The binder covers a surface on an endonuclease domain-containing protein from Sphingomonadales, where strands and loops sit alongside helices. Arginines make much of this surface positively charged, while prolines and aromatic rings offer less polar ground.

The target sequence: MARARALRRAMSPPEAALWQILRARPGGLKFRRQHPAGPYVLDFYCPAARLAIEIDGIAHEMGANPERDERRDAWLQAQGYRVLRIVAGEVRDNAEGVLRHILNSCAA

The starting design, a 79-residue helical minibinder: MEKKEALEKLAELIAKGIELAEKSGKDGEKAYFAAMDVADEFIDELEDAGAPEDVVDELIYEARAAFRRVYKYLEEKKQ

Structure prediction before any mutation:
């Protein structure tokens, strides 16, 4: 019990902030968190749009493993997922813009 | 619903999804994704009904772990 709680509490501040917005079913859309997709776990997922939503931090974007990121995206796209990457700072600085971007992507 | 019962139902849904994926041949991958959706809908319904956040988080963790294991199994069968 305590171990499982500790693992779940590792959600980053931008992930937690975005989830508080997405759990309210904005635009009438249901979102899921920590969605398993094959060998990967998606930060968020909208089933109606089959849209994977990934929050990228600086460590992921510094090119520490760009080939791994490309393989992940290619695999997801091959499975029919659409992938939207959100810069973590945008969630903090412009949550309304991030939400609008997400909803526009779901409608596309 | 109590946490123990929720975990047991989740395990049952995952096991049924695995069985269906195994029996579906060429459609096994579709069956896998459908089973994930069913499990996720169960968790969503519990959360919407007011289940404690720590119970929901544990179910999400267990589903994540189980479906990653199922995926590995399905990939091995593609040999």
């Amino acid at each position: 019990m305590a171990r499982a709680r500790a693992l779940r509490r590792a959600m980053s501040p931008p992930e937690a902030a975005l989830w508080q917005i997405l759990r309210a079913r904005p635009g009438g859309l249901k979102f899921r968190r920590q969605h398993p997709a094959g060998p990967y776990v998606l930060d968020f997922y909208c089933p109606a749009a089959r849209l994977a939503i990934e929050i990228d931090g600086i460590a992921h974007e510094m090119g520490a493993n760009p080939e791994r990121d490309e393989r992940r995206d290619a695999w997801l796209q091959a499975q029919g997922y659409r992938v939207l990457r959100i810069v973590a700072g945008e969630v903090r600085d412009n949550a309304e813009g991030v939400l609008r971007h997400i909803l526009n992507s779901c409608a596309a | 619903m109590e946490k123990k019962e929720a975990l047991e139902k989740l395990a049952e849904l995952i096991a049924k999804g695995i069985e269906l994926a195994e029996k579906s041949g060429k459609d096994g991958e579709k069956a896998y994704f459908a089973a994930m959706d069913v499990a996720d809908e169960f968790i969503d319904e519990l959360e919407d009904a007011g289940a404690p956040e720590d119970v929901v988080d544990e179910l999400i963790y267990e589903a994540r772990a189980a479906f990653r294991r199922v995926y590995k199994y399905l990939e091995e069968k593609k040999q």

All structures and outcomes here are computed predictions, not laboratory measurements. Each trial makes one or more replacements in the binder and is compared with the baseline, the best design so far.

## Trial 1: M36→A

Q: What does M36→A do in the binder's second helix?

A: The modelled interaction gets stronger, and this becomes the baseline. The starting design has no reliable placement on the target, whereas this one does. The new alanine makes no lasting contact, so the benefit may come from removing a methionine that gets in the way.

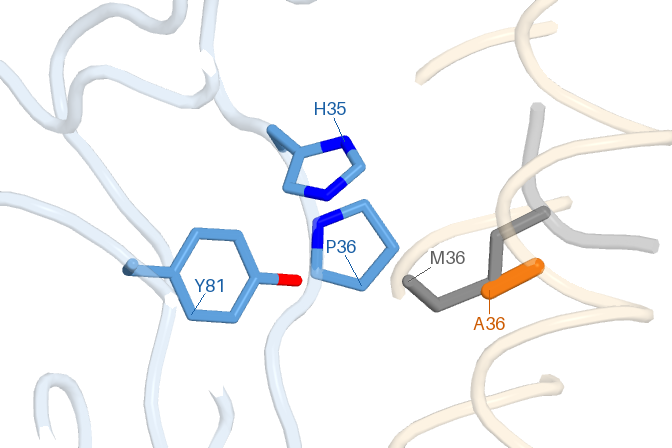
M36→A, with the old side chain in gray, the new one in orange, and target H35, P36 and Y81 in blue. Here and below, any dashes link polar atoms that lie close in one sampled model; some don't hold up in repeat predictions, and the text doesn't count them.

## Trial 2: Y32→W

Q: How does Y32→W fare, one helical turn away?

A: It gives a poorer predicted binder and is dropped. The tyrosine rests against target G38 and hydrogen-bonds to its backbone. Tryptophan is bulkier and lacks the hydroxyl, and with it the binder's placement becomes uncertain.

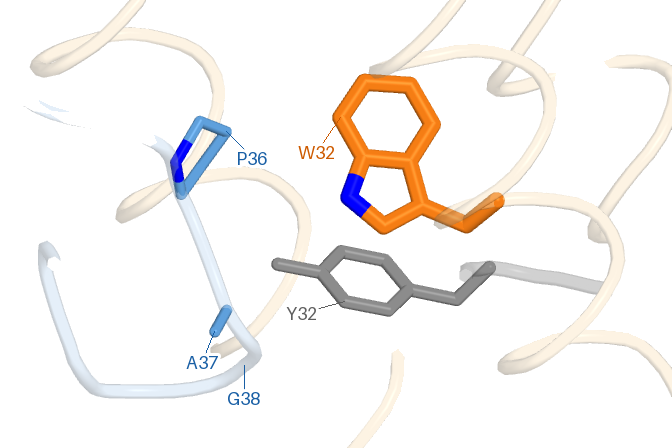
Y32→W beside target P36, A37 and G38.

## Trial 3: Y32→F

Q: What about Y32→F at the same spot?

A: The modelled interaction gets much weaker, so tyrosine stays. Phenylalanine removes only the hydroxyl, yet no convincing complex emerges. The hydrogen bond to target G38 therefore looks like an anchor.

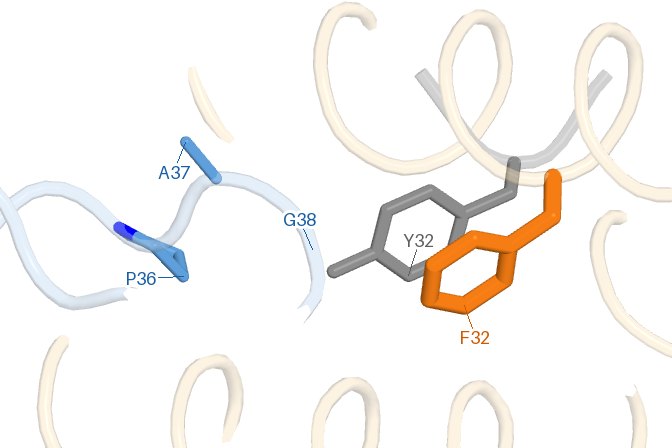
Y32→F with target P36, A37 and G38.

## Trial 4: R64→E

Q: What follows from R64→E, a charge reversal in the third helix?

A: The result is a poorer predicted binder, which is set aside. The arginine hydrogen-bonds to target Q34 and lies against V41. With glutamate there is no dependable docking, perhaps because a shorter, acidic side chain cannot fill both roles.

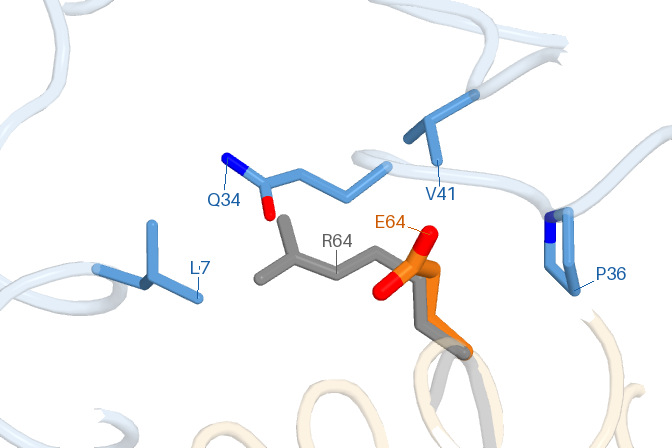
R64→E laid onto the earlier design's pose, near target L7, Q34, P36 and V41.

## Trial 5: D40→S/I60→T

Q: What happens when D40→S/I60→T puts small polar residues in the second and third helices?

A: The modelled interaction is about as strong as before, and the baseline stands. Serine still touches target R32 but gives up aspartate's salt bridge to it and hydrogen bond to H35. Threonine meets target Q34 where isoleucine meets R33. Other contacts go too, including binder E47's salt bridge to target R33, so the contacts do not explain the even result.

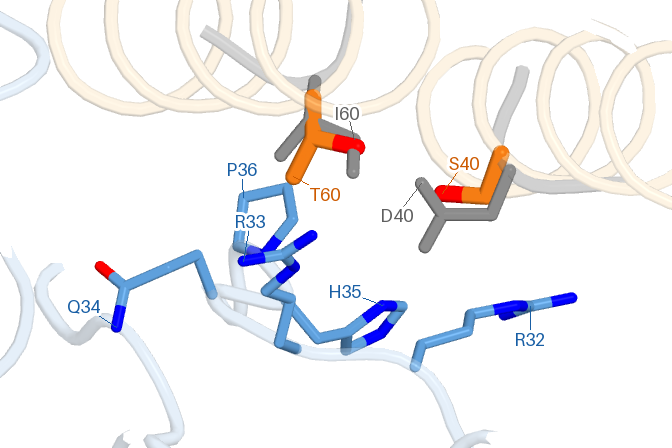
D40→S/I60→T along target residues R32 to P36.

## Trial 6: D57→N/Y71→L

Q: How does the third helix take D57→N/Y71→L?

A: This is a far poorer predicted binder, and it is discarded. In the baseline, binder D57 forms a salt bridge with target R33 and touches R8, while binder Y71 lies against target G38, P39 and W75. The variant cannot be placed reliably. Losing the charge, the ring or both could be responsible.

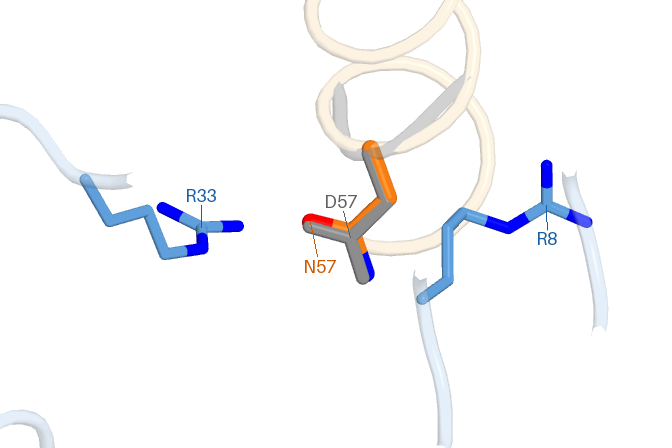
D57→N laid onto the earlier design's pose, with target R8 and R33.

## Trial 7: D40→M

Q: What comes of D40→M in the second helix?

A: The modelled interaction gets much stronger, making a new baseline. Aspartate's salt bridge to target R32 and hydrogen bond to H35 give way to methionine packing across R32, H35 and P36. A flexible, nonpolar chain plausibly suits those rings and the arginine's hydrocarbon stem. Binder Y61 also shifts from target R3 to R8.

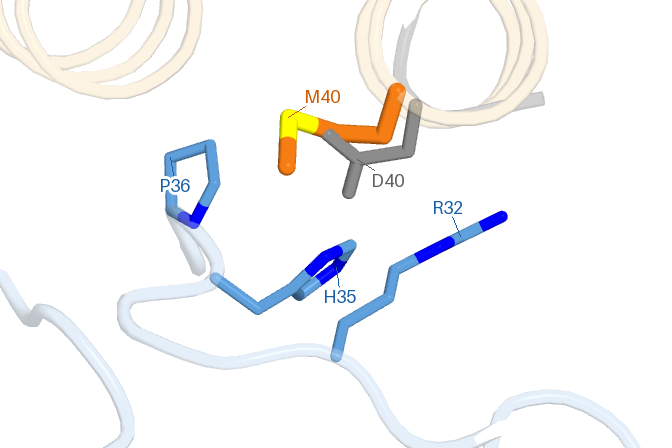
D40→M next to target R32, H35 and P36.

## Trial 8: D48→E/F67→W

Q: What does D48→E/F67→W do by enlarging side chains in the second and third helices?

A: It weakens the modelled interaction and is not kept. Aspartate pairs with target R25 and K30, but glutamate pairs only with R25. Tryptophan, like phenylalanine, sits against target P36. The lost salt bridge may matter, though the bigger ring cannot be ruled out.

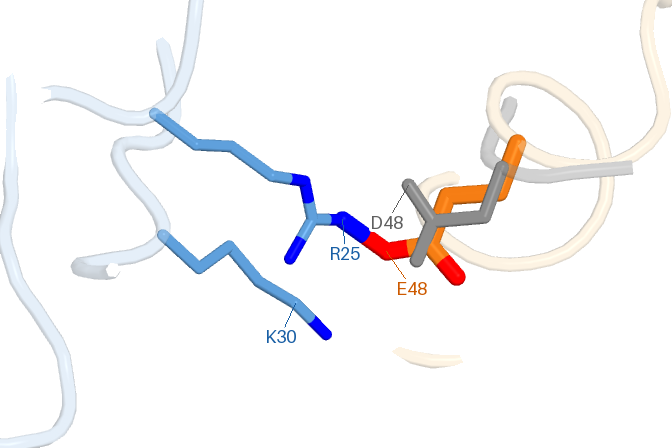
D48→E with target R25 and K30.

## Trial 9: E62→R/Y71→F

Q: Where does E62→R/Y71→F, in the third helix, leave the design?

A: Predicted binding is essentially unchanged, and so the baseline stays. Binder position 62 has no persistent contact either way. At 71, phenylalanine keeps tyrosine's contacts with target G38, P39 and W75, suggesting that here the ring matters more than the hydroxyl.

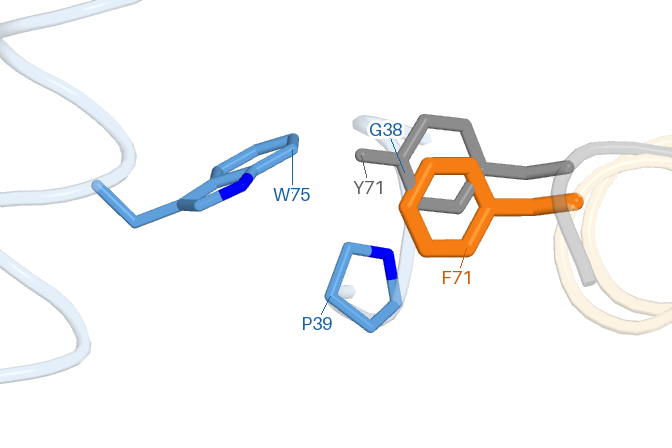
Y71→F beside target G38, P39 and W75.

## Trial 10: G28→S/E29→L

Q: What is the effect of G28→S/E29→L, early in the second helix?

A: The pair yields a better predicted binder and is carried forward. Contacts do not show why: before and after, binder position 28 has no stable partner and 29 only grazes target Q79. Replacing glycine might steady the helix, but neither replacement is tested alone.

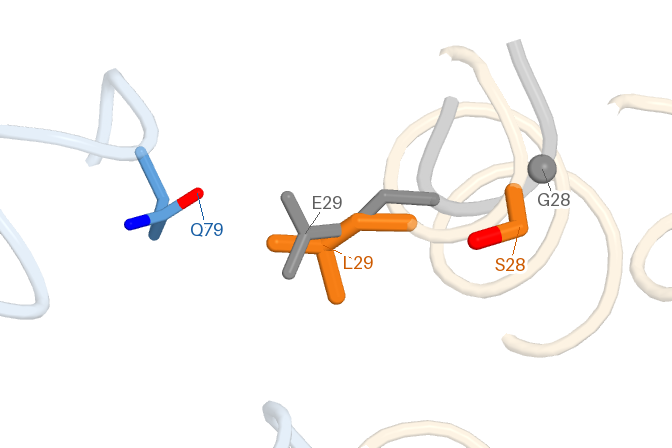
G28→S/E29→L with target Q79.

## Trial 11: D57→Q/I60→E

Q: What if D57→Q/I60→E moves a negative charge along the third helix?

A: The modelled interaction becomes far weaker, and the pair is rejected. Glutamine loses aspartate's salt bridge to target R33. Glutamate makes its own but lacks isoleucine's contact with target Q34. Binder E53 also pairs with target R33, while binder E47, D48 and R64 lose their polar links to target R33, K30 and Q34, respectively. The new salt bridges apparently cannot offset this disruption.

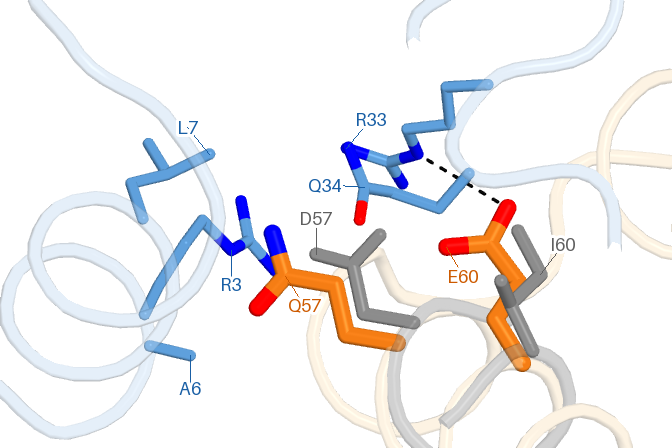
D57→Q/I60→E among target L7, R33 and Q34.

## Trial 12: Y32→F/A36→Y

Q: How does Y32→F/A36→Y play out in the second helix?

A: A much poorer predicted binder results, so the baseline holds. Phenylalanine loses tyrosine's grip on target G38. The new tyrosine presses on target P36, which alanine only brushes, and binder F33 loses contact with target A37, Q79 and Y81. Earlier trials make both the missing hydroxyl and the added bulk plausible causes.

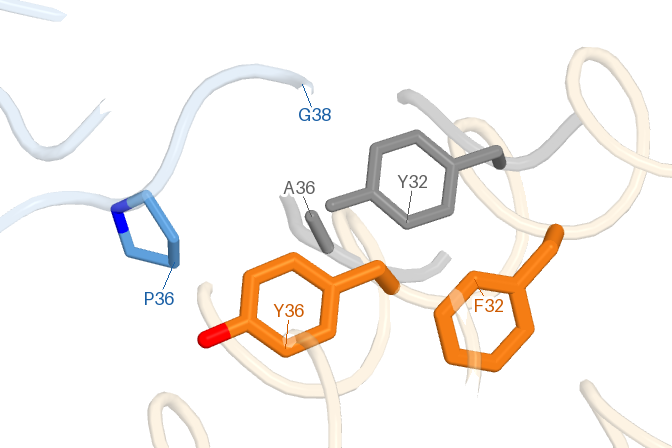
Y32→F/A36→Y near target P36 and G38.

## Trial 13: D57→H

Q: What does D57→H do on its own?

A: The modelled interaction holds roughly level, and aspartate is retained. Histidine trades the salt bridge with target R33 for contact with L7, while binder E53 picks up that arginine. A charge at binder position 57 thus seems dispensable.

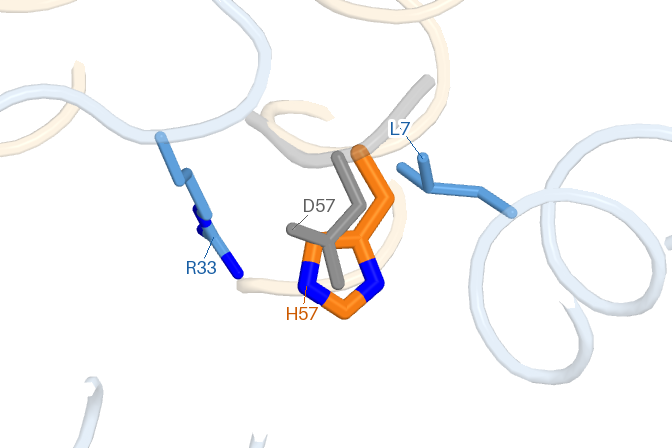
D57→H with target L7 and R33.

## Trial 14: D37→W/D57→W

Q: What happens when D37→W/D57→W adds large rings to the second and third helices?

A: The modelled interaction weakens sharply, and neither is kept. Salt bridges to target R32 and R33 give way to packing: binder W37 against target R32 and Y45, and binder W57 against target M11, R33 and Q34. Binder E53 again pairs with target R33, but binder M40 loses target H35. Lost charge or crowding could explain the result.

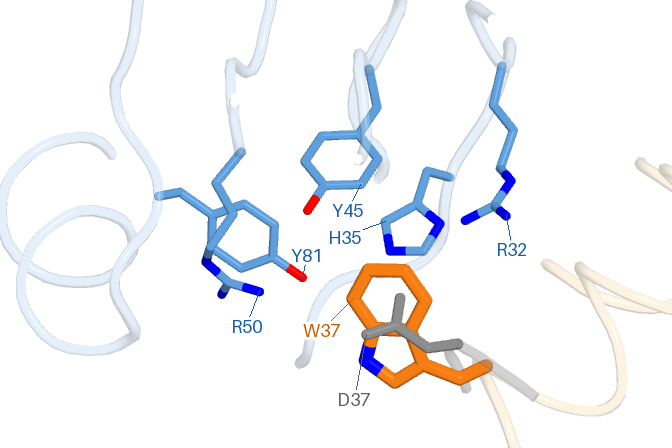
D37→W among target R32, H35, Y45, R50 and Y81.

## Trial 15: I18→K/R64→K

Q: How does I18→K/R64→K fare in the first and third helices?

A: It is a better predicted binder and becomes the baseline. Binder position 18 has no regular contact before or after, and lysine at 64 preserves arginine's hydrogen bond to target Q34 and contact with V41. The contacts reveal neither the cause nor which replacement helps.

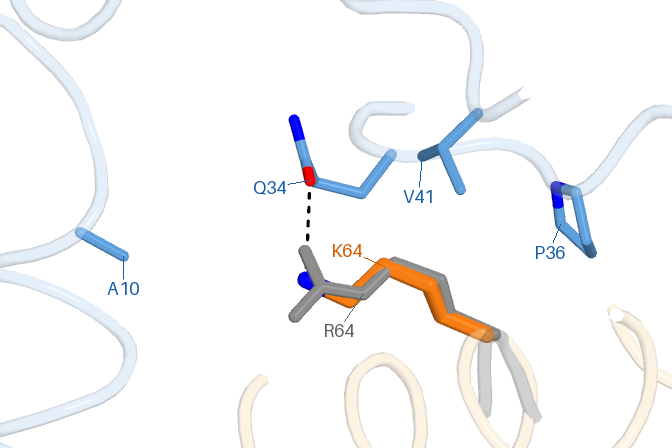
R64→K beside target A10, Q34, P36 and V41.

## Trial 16: M40→L/V56→L

Q: What does M40→L/V56→L bring to the second and third helices?

A: The modelled interaction gets weaker, so both are dropped. Binder L40 still meets target R32, H35 and P36, and binder position 56 still skims target R33, which gains a salt bridge from binder E53. These contacts leave the decline unexplained, though branched leucine may fit less snugly than methionine.

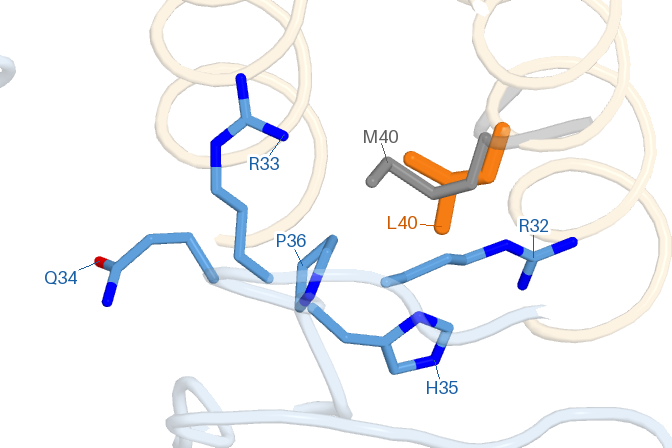
M40→L along target residues R32 to P36.

## What this target wants

The best design comes from trial 15 and is a far better predicted binder than the start. It carries I18→K/G28→S/E29→L/M36→A/D40→M/R64→K.

Its sequence: MEKKEALEKLAELIAKGKELAEKSGKDSLKAYFAAADVAMEFIDELEDAGAPEDVVDELIYEAKAAFRRVYKYLEEKKQ

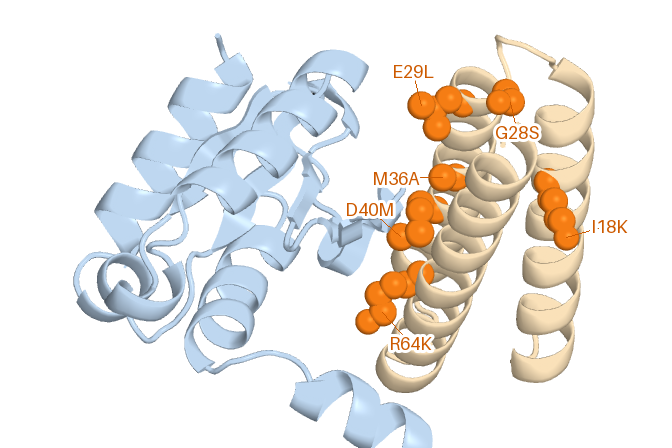
The final complex, with the target in pale blue, the binder in pale orange, and side chains that differ from the start as orange spheres.

The predictions favor a binder whose second and third helices lay aromatic and nonpolar side chains around target residues H35 to P39. Binder position 32 calls for tyrosine, bonded to the backbone of target G38. Position 36 does best with a small alanine, and 40 with methionine. Binder F33, F67 and Y71 extend the packing, and the hydroxyl at 71 appears optional.

Around this patch, binder D37, D44, E47, D48, E53, D57 and E58 pair with the target's arginines and K30, although histidine serves about as well at binder position 57. A long, positive side chain at 64 suits target Q34 and V41.

The predictions argue against other rings at binder position 32, bulk at 36 and glutamate at 64. Paired replacements also cast doubt on tryptophan at 37, 57 or 67, glutamate at 48 or 60, and leucine at 40 or 71, though none of these is tested alone.